# Nanobody edits against 5-carboxymethyl-2-hydroxymuconate isomerase

Target, bacterial 5-carboxymethyl-2-hydroxymuconate isomerase: MPHIVIEGPVSVEKFYQHFEVISRRQDDTIFKVKDVFINQEKDRVLLESIVVEDRILHVFYMVLTQQEMERVTVRLDPLTSPEKTAGVKRLIALIGHKLKSQHPDCRYSAHNLAGYLLP

Starting nanobody, numbered sequentially along the chain: EVQLVESGGGQVETGGSLRLSCQASGSIDRFPQMAWFRQRPGKEREFVATIFKKNNETTYGSSVKGRFTISRDNAKSTVYLQMNSLKPEDTAVYYCYADGSTGDSWGQGTQVTVSS

Folding the sequences together gives this model.
Amino acid sequence: MPHIVIEGPVSVEKFYQHFEVISRRQDDTIFKVKDVFINQEKDRVLLESIVVEDRILHVFYMVLTQQEMERVTVRLDPLTSPEKTAGVKRLIALIGHKLKSQHPDCRYSAHNLAGYLLP
Amino acid sequence: EVQLVESGGGQVETGGSLRLSCQASGSIDRFPQMAWFRQRPGKEREFVATIFKKNNETTYGSSVKGRFTISRDNAKSTVYLQMNSLKPEDTAVYYCYADGSTGDSWGQGTQVTVSS
Repeated sequence: MPHIVIEGPVSVEKFYQHFEVISRRQDDTIFKVKDVFINQEKDRVLLESIVVEDRILHVFYMVLTQQEMERVTVRLDPLTSPEKTAGVKRLIALIGHKLKSQHPDCRYSAHNLAGYLLP
Repeated sequence: EVQLVESGGGQVETGGSLRLSCQASGSIDRFPQMAWFRQRPGKEREFVATIFKKNNETTYGSSVKGRFTISRDNAKSTVYLQMNSLKPEDTAVYYCYADGSTGDSWGQGTQVTVSS
């Protein structure tokens, strides 16, 4: 299961507050995050995600989970989980990058996306 | 896609101040955030400060908090980093960064050198 763990002063609520739609094309792959949702306890964020790759449409949710103030995980929602293609992994990595770019003093502490992570 | 050009770097003594500028080739008010990163000698590029479009909220790395201030001027398409009470540990190449829905942009960097 593709995932990223970010440790440091990172907040899914801050990510939600500043999120704006993603719509990118790289090579022949289209990446979109169309919408963002947060739960009542403000410790989970869902991202309505699309990857178009090799003319195949992947529609799914990514889940950001706040594990205390020092840890956030980025995962695929198991109920909508797509095929774990290169494009899907690249979009997960992009979300990890955005979290890190918004929150100083954070690091990737665990992942299984070698070759996909962004600085 | 926007081009970012940093300026204002140079040499300064410990305790001094510098103001960095990041000029964007287009409007900056559409970016969810703009930020400054730095790369110290022998270290990985690290986050310094960010300013968010929403309410101009700012966040700082722990090593610069209280000494550095990020700000922006949308009319001039410019982001600033005011660096006060500089220390030798602040010596680095400083990079401007813009996060956009269609892609990220990085400047080419400006050198800041703080002497003892």

All structures were modeled, and every effect on binding should be read as a prediction rather than a measurement.

## CDR2 at the target's His18

The first mutant carried Phe52Leu in CDR2, where the binder's phenylalanine had packed against target Lys14, His18 and Gln102. On this prediction, the edit would make binding much weaker. No reliable bound arrangement emerged, perhaps because the shorter, branched leucine could not fill the ring's place.

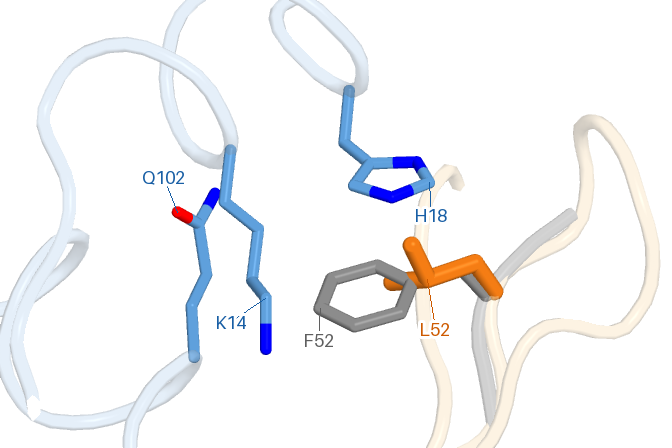
Phe52Leu overlaid on the earlier design's pose, with the old side chain gray, the new one orange, and target Lys14, His18 and Gln102 blue. Each close-up shows one of several predicted models, with close polar atoms joined by dashes; only those that persist from model to model count as bonds in the text.

Glu57Tyr+Tyr97Leu replaced a CDR2 glutamate that hydrogen-bonded to and packed against target His18, and a CDR3 tyrosine that hydrogen-bonded to target His97. The pair severely compromised predicted affinity. The complex could not be modeled with confidence; losing either hydrogen bond may have mattered.

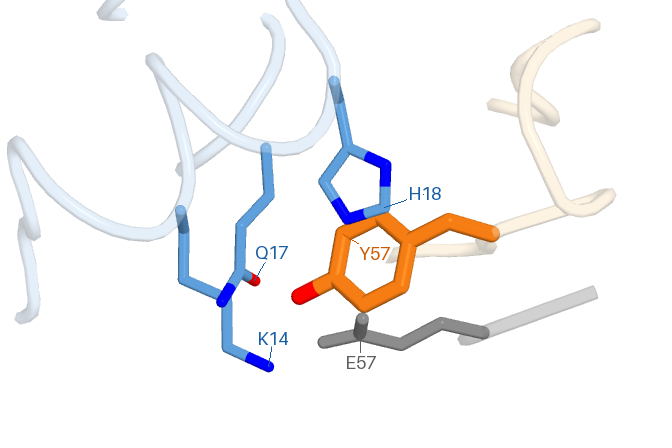
Glu57Tyr with target Lys14, Gln17 and His18.

## CDR3 at the target's Arg24, and CDR2 near its Gln102

Asp104Thr removed a CDR3 aspartate that formed a salt bridge with target Arg24 and a hydrogen bond with target His97. The change greatly helped predicted binding and was carried forward. Threonine only grazed Arg24, but binder Thr50 and Thr59 gained hydrogen bonds to the backbone of target Ser101 and Gln102, respectively. Giving up the salt bridge may have let the nanobody settle more favorably.

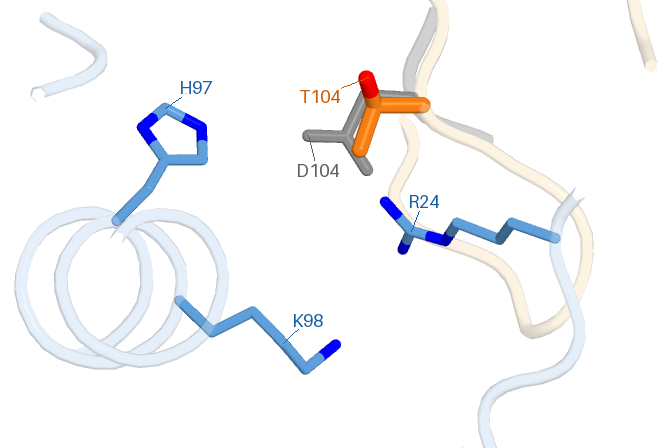
Asp104Thr with target Arg24, His97 and Lys98.

Thr59Pro altered the CDR2 threonine now bonded to the backbone of target Gln102. This edit weakened modeled binding relative to the best design so far. Proline packed against target Pro104, but the hydrogen bonds from binder positions 50 and 59 disappeared. Its lack of a hydrogen-bond donor and its constrained backbone were plausible causes.

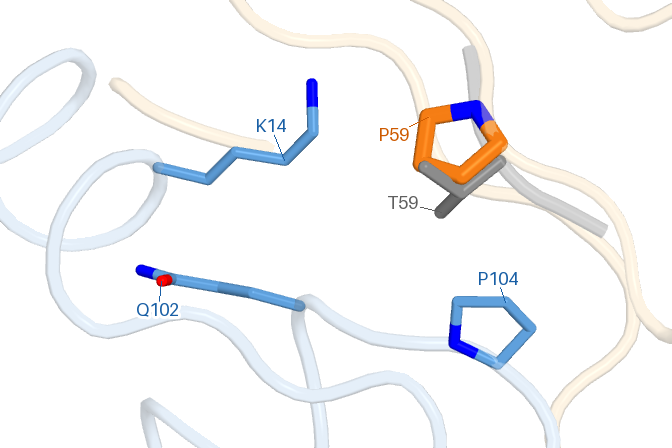
Thr59Pro with target Lys14, Gln102 and Pro104.

Ser101Ala+Thr102Asn changed a CDR3 serine that paired backbone to backbone with target Ser23, and a threonine that brushed Ser23 and Arg24. With both introduced, the computed verdict was impaired binding. Alanine kept the pairing and added a backbone bond to Arg24, while asparagine stayed peripheral. Binder Thr50 and Thr59 again lost their hydrogen bonds, suggesting a shift that could not be assigned to either edit.

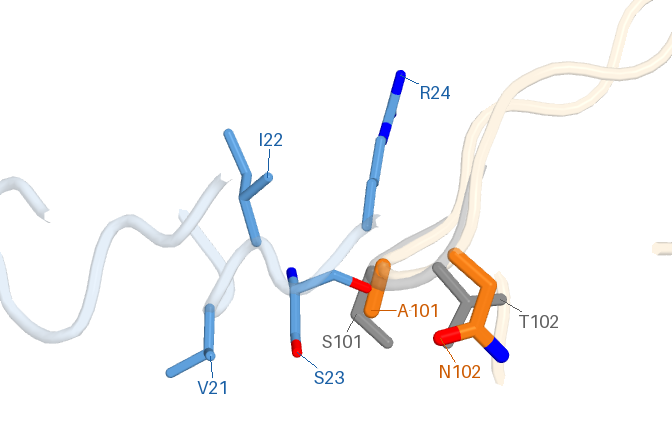
Ser101Ala+Thr102Asn with target Val21, Ile22, Ser23 and Arg24.

Asp99Glu lengthened the CDR3 acid that formed salt bridges with target Arg24 and Lys98. In the model, it seemed to hurt binding badly. Both bridges survived, so charge alone was apparently insufficient. The extra methylene may have displaced the loop, although the contacts did little to explain so large a loss.

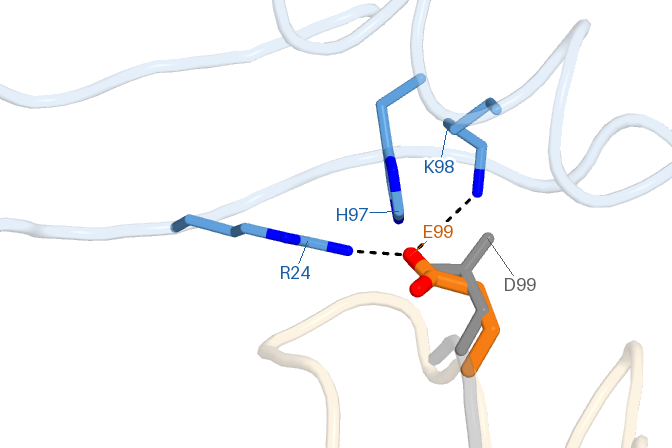
Asp99Glu with target Arg24, His97 and Lys98.

Thr104Ser took a methyl group from the CDR3 residue at the edge of target Arg24. The prediction was for weaker binding. Serine touched Arg24 just as lightly, but the hydrogen bonds from binder Thr50 and Thr59 were lost. Threonine's branching may have helped shape the loop.

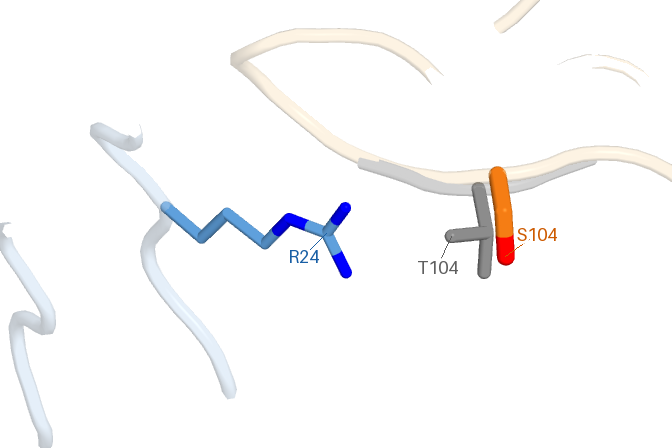
Thr104Ser with target Arg24.

Gly103Glu added a side chain to a CDR3 position that had little contact with target Arg24. The edit boosted predicted affinity and was kept. The new residue hydrogen-bonded to Arg24 through its backbone, binder Asp99 packed against target Lys98, and binder Ser101 gained a bond to the backbone of target Val21. Replacing a flexible glycine may have steadied the loop.

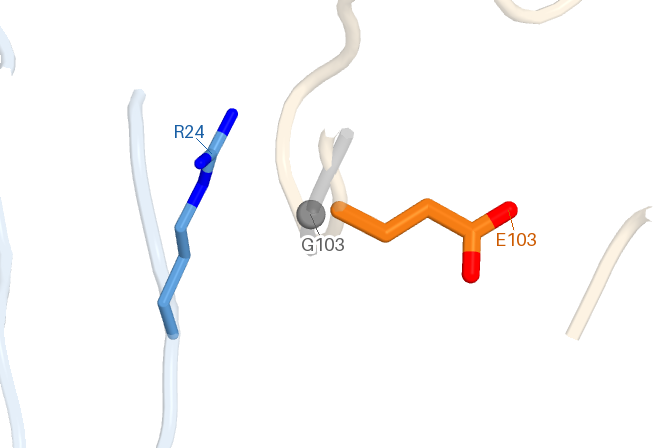
Gly103Glu with target Arg24.

## CDR1 and CDR3 along the target's His18 to Ser23

Pro32Ile replaced a CDR1 proline that rested on target Glu20. The change helped computed binding and joined the best design so far. Isoleucine covered target His18 as well as Glu20, probably supplying useful nonpolar contact. Binder Thr59 switched from target Gln102 to Lys14, and binder Thr50 lost its backbone partner, so those earlier hydrogen bonds appeared dispensable.

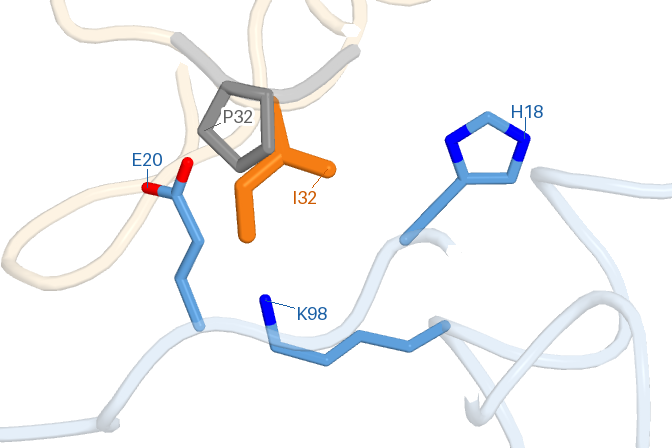
Pro32Ile with target His18, Glu20 and Lys98.

Ser101Gly removed the CDR3 side chain at a position bonded to the backbones of target Val21 and Ser23. This edit weakened predicted binding. Glycine made a backbone bond to target Lys98 instead, and binder Asp99 lost its salt bridge to target Arg24. Without the hydroxyl, the more flexible loop probably slipped off the target's strand.

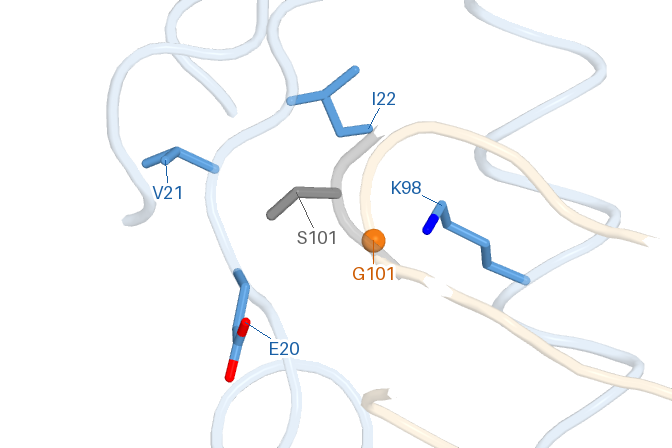
Ser101Gly with target Glu20, Val21, Ile22 and Lys98.

Ser101Tyr placed an aromatic ring at the same position, beside target Val21 and Ser23. The modeled verdict was severe impairment. Tyrosine kept the Ser23 pairing and packed on Val21, but no longer hydrogen-bonded to it, and binder Ile32, Gln33 and Asp99 each lost a packing contact. The ring was probably too bulky for a site suited to a small hydroxyl-bearing residue.

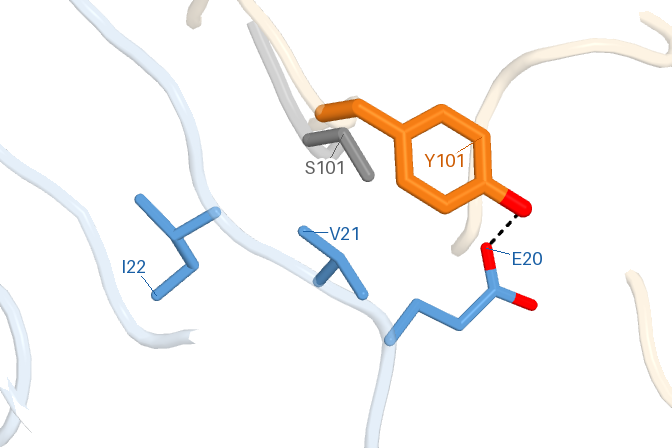
Ser101Tyr with target Glu20, Val21 and Ile22.

## CDR2 against the target's helices, and the flank of CDR3

Thr50Asp+Phe52Met changed two CDR2 residues: a threonine in marginal contact with target Gln102, and the phenylalanine against target Lys14, His18 and Gln102. Together they seemed to help modeled binding, and both were retained. Aspartate lightly touched target Ser101 and Gln102, methionine packed on His18 and Gln102, and binder Gly100 gained a backbone bond to target Lys98. Methionine's long, unbranched chain may have fitted where leucine had not, but neither edit was tested alone.

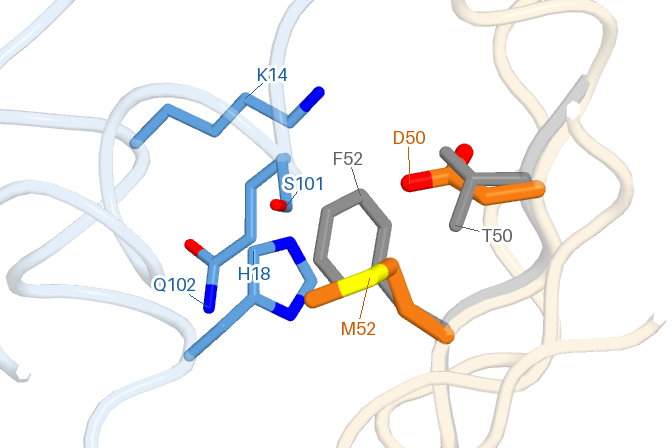
Thr50Asp+Phe52Met with target Lys14, His18, Ser101 and Gln102.

Lys54Arg exchanged a CDR2 lysine that bonded to the backbone of target Gln17 and packed on His18. On this prediction, binding would be essentially no different, and lysine stayed. Arginine reproduced both contacts, suggesting that either long, basic side chain could serve.

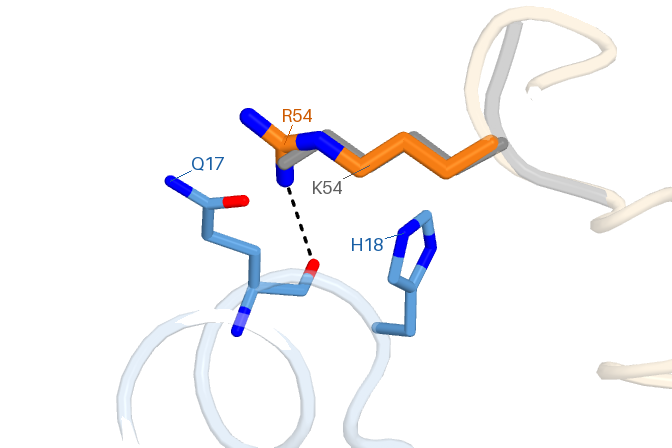
Lys54Arg with target Gln17 and His18.

Met52Val shortened the CDR2 residue lying against target His18 and Gln102. The edit sharply compromised predicted affinity. As with leucine, no dependable complex was obtained. Spanning the two target helices apparently required more reach, or less aliphatic branching, than either residue offered.

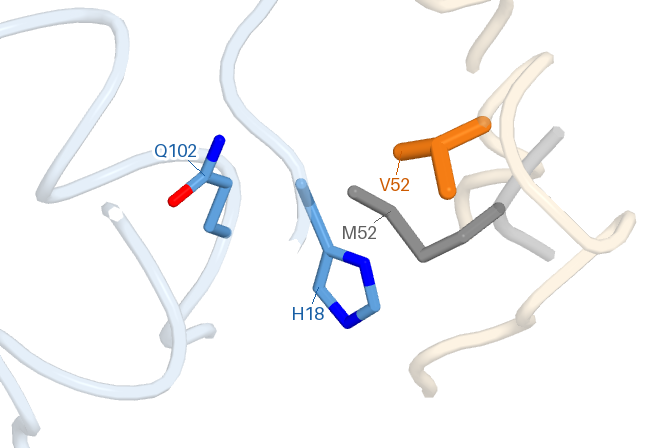
Met52Val with target His18 and Gln102.

Glu103Tyr replaced the CDR3 glutamate whose backbone bonded to target Arg24. The change was roughly neutral for predicted binding and was not adopted. Tyrosine only skimmed Arg24, and binder Tyr97 lost its bond to target His97. The earlier gain at position 103 therefore probably owed more to replacing glycine than to adding charge.

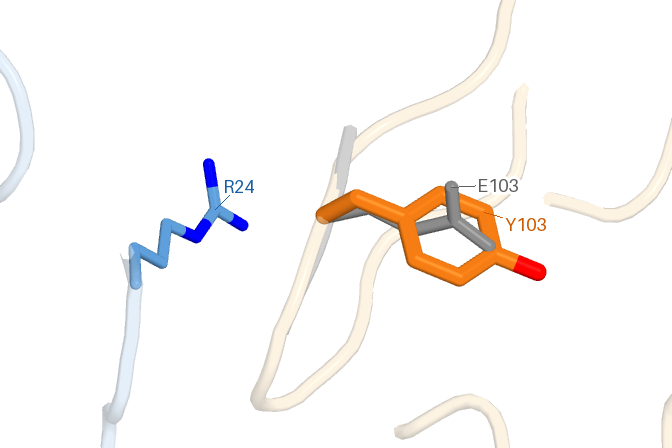
Glu103Tyr with target Arg24.

Asp50Pro altered the CDR2 residue on the fringe of target Ser101 and Gln102. This edit greatly weakened computed binding. Proline packed against target Pro104, while binder Gln33 and Phe37 lost their packing on Gln102 and Ser101, respectively. Proline may have distorted the nanobody's strand and shifted its neighbors.

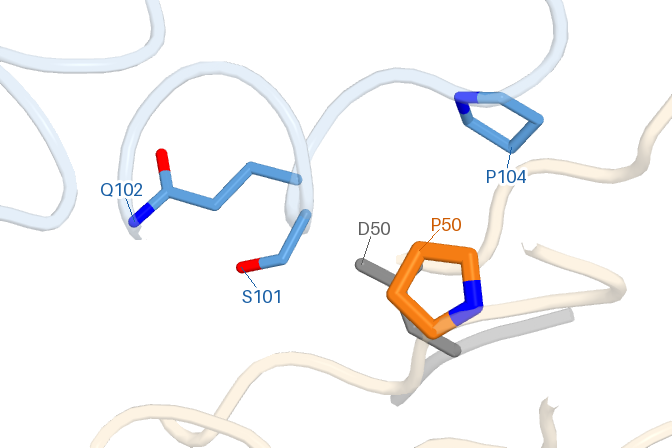
Asp50Pro with target Ser101, Gln102 and Pro104.

Thr102Glu introduced an acid at a CDR3 position that lay loosely against target Ser23 and Arg24. It seemed not to matter for modeled binding, and threonine remained. Glutamate was equally peripheral and formed no salt bridge, probably explaining the lack of benefit.

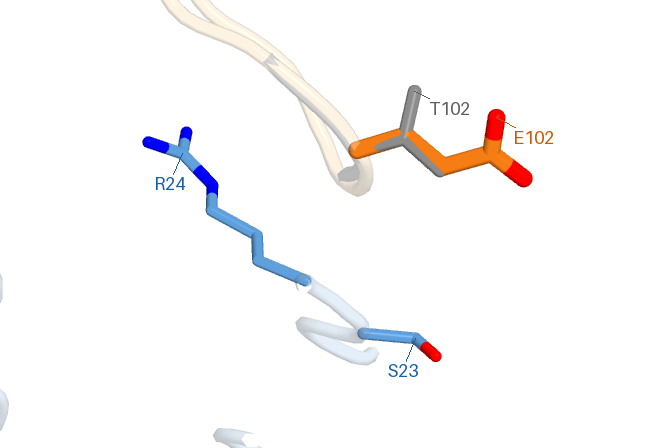
Thr102Glu with target Ser23 and Arg24.

## The interface as a whole

The best design overall carried Pro32Ile+Thr50Asp+Phe52Met+Gly103Glu+Asp104Thr. It had a confidently modeled interface and was predicted to bind far better than the starting nanobody.

Final sequence: EVQLVESGGGQVETGGSLRLSCQASGSIDRFIQMAWFRQRPGKEREFVADIMKKNNETTYGSSVKGRFTISRDNAKSTVYLQMNSLKPEDTAVYYCYADGSTETSWGQGTQVTVSS

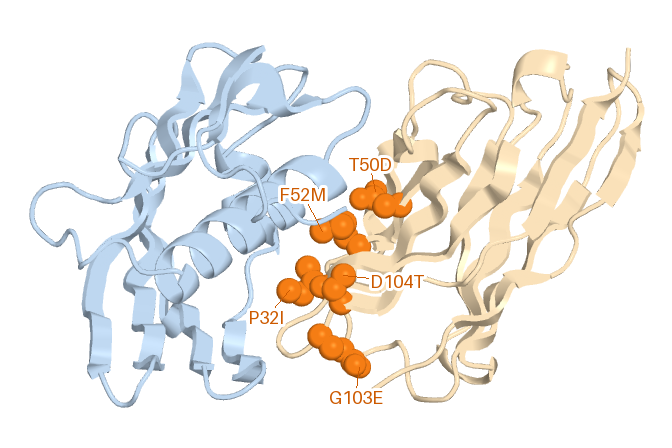
The final complex, with the target pale blue, the binder pale orange and side chains differing from the start as orange spheres.

Around target His18, the predictions favored nonpolar packing from isoleucine at binder position 32 and a long or aromatic residue at 52, with methionine tested only alongside Asp50. Either lysine or arginine served at 54. At the target's Val21–Arg24 stretch and Lys98, they favored a short acid at binder position 99, serine at 101, threonine at 104, and glutamate or tyrosine over glycine at 103.

Binder Phe37 and Phe47 packed on target Ser101, with Phe47 extending to His103 and Pro104, while binder Lys53 paired with target Glu20 and binder Ser62 with target Asp105. These binder residues were never varied, so their importance remained untested.

The predictions argued against leucine or valine at binder position 52, proline at 50 or 59, glycine or a bulky ring at 101, and the combined replacement of Glu57 and Tyr97. They also disfavored lengthening Asp99 or placing aspartate at 104: near the target's Arg24, fit appeared to matter more than simply supplying an opposite charge.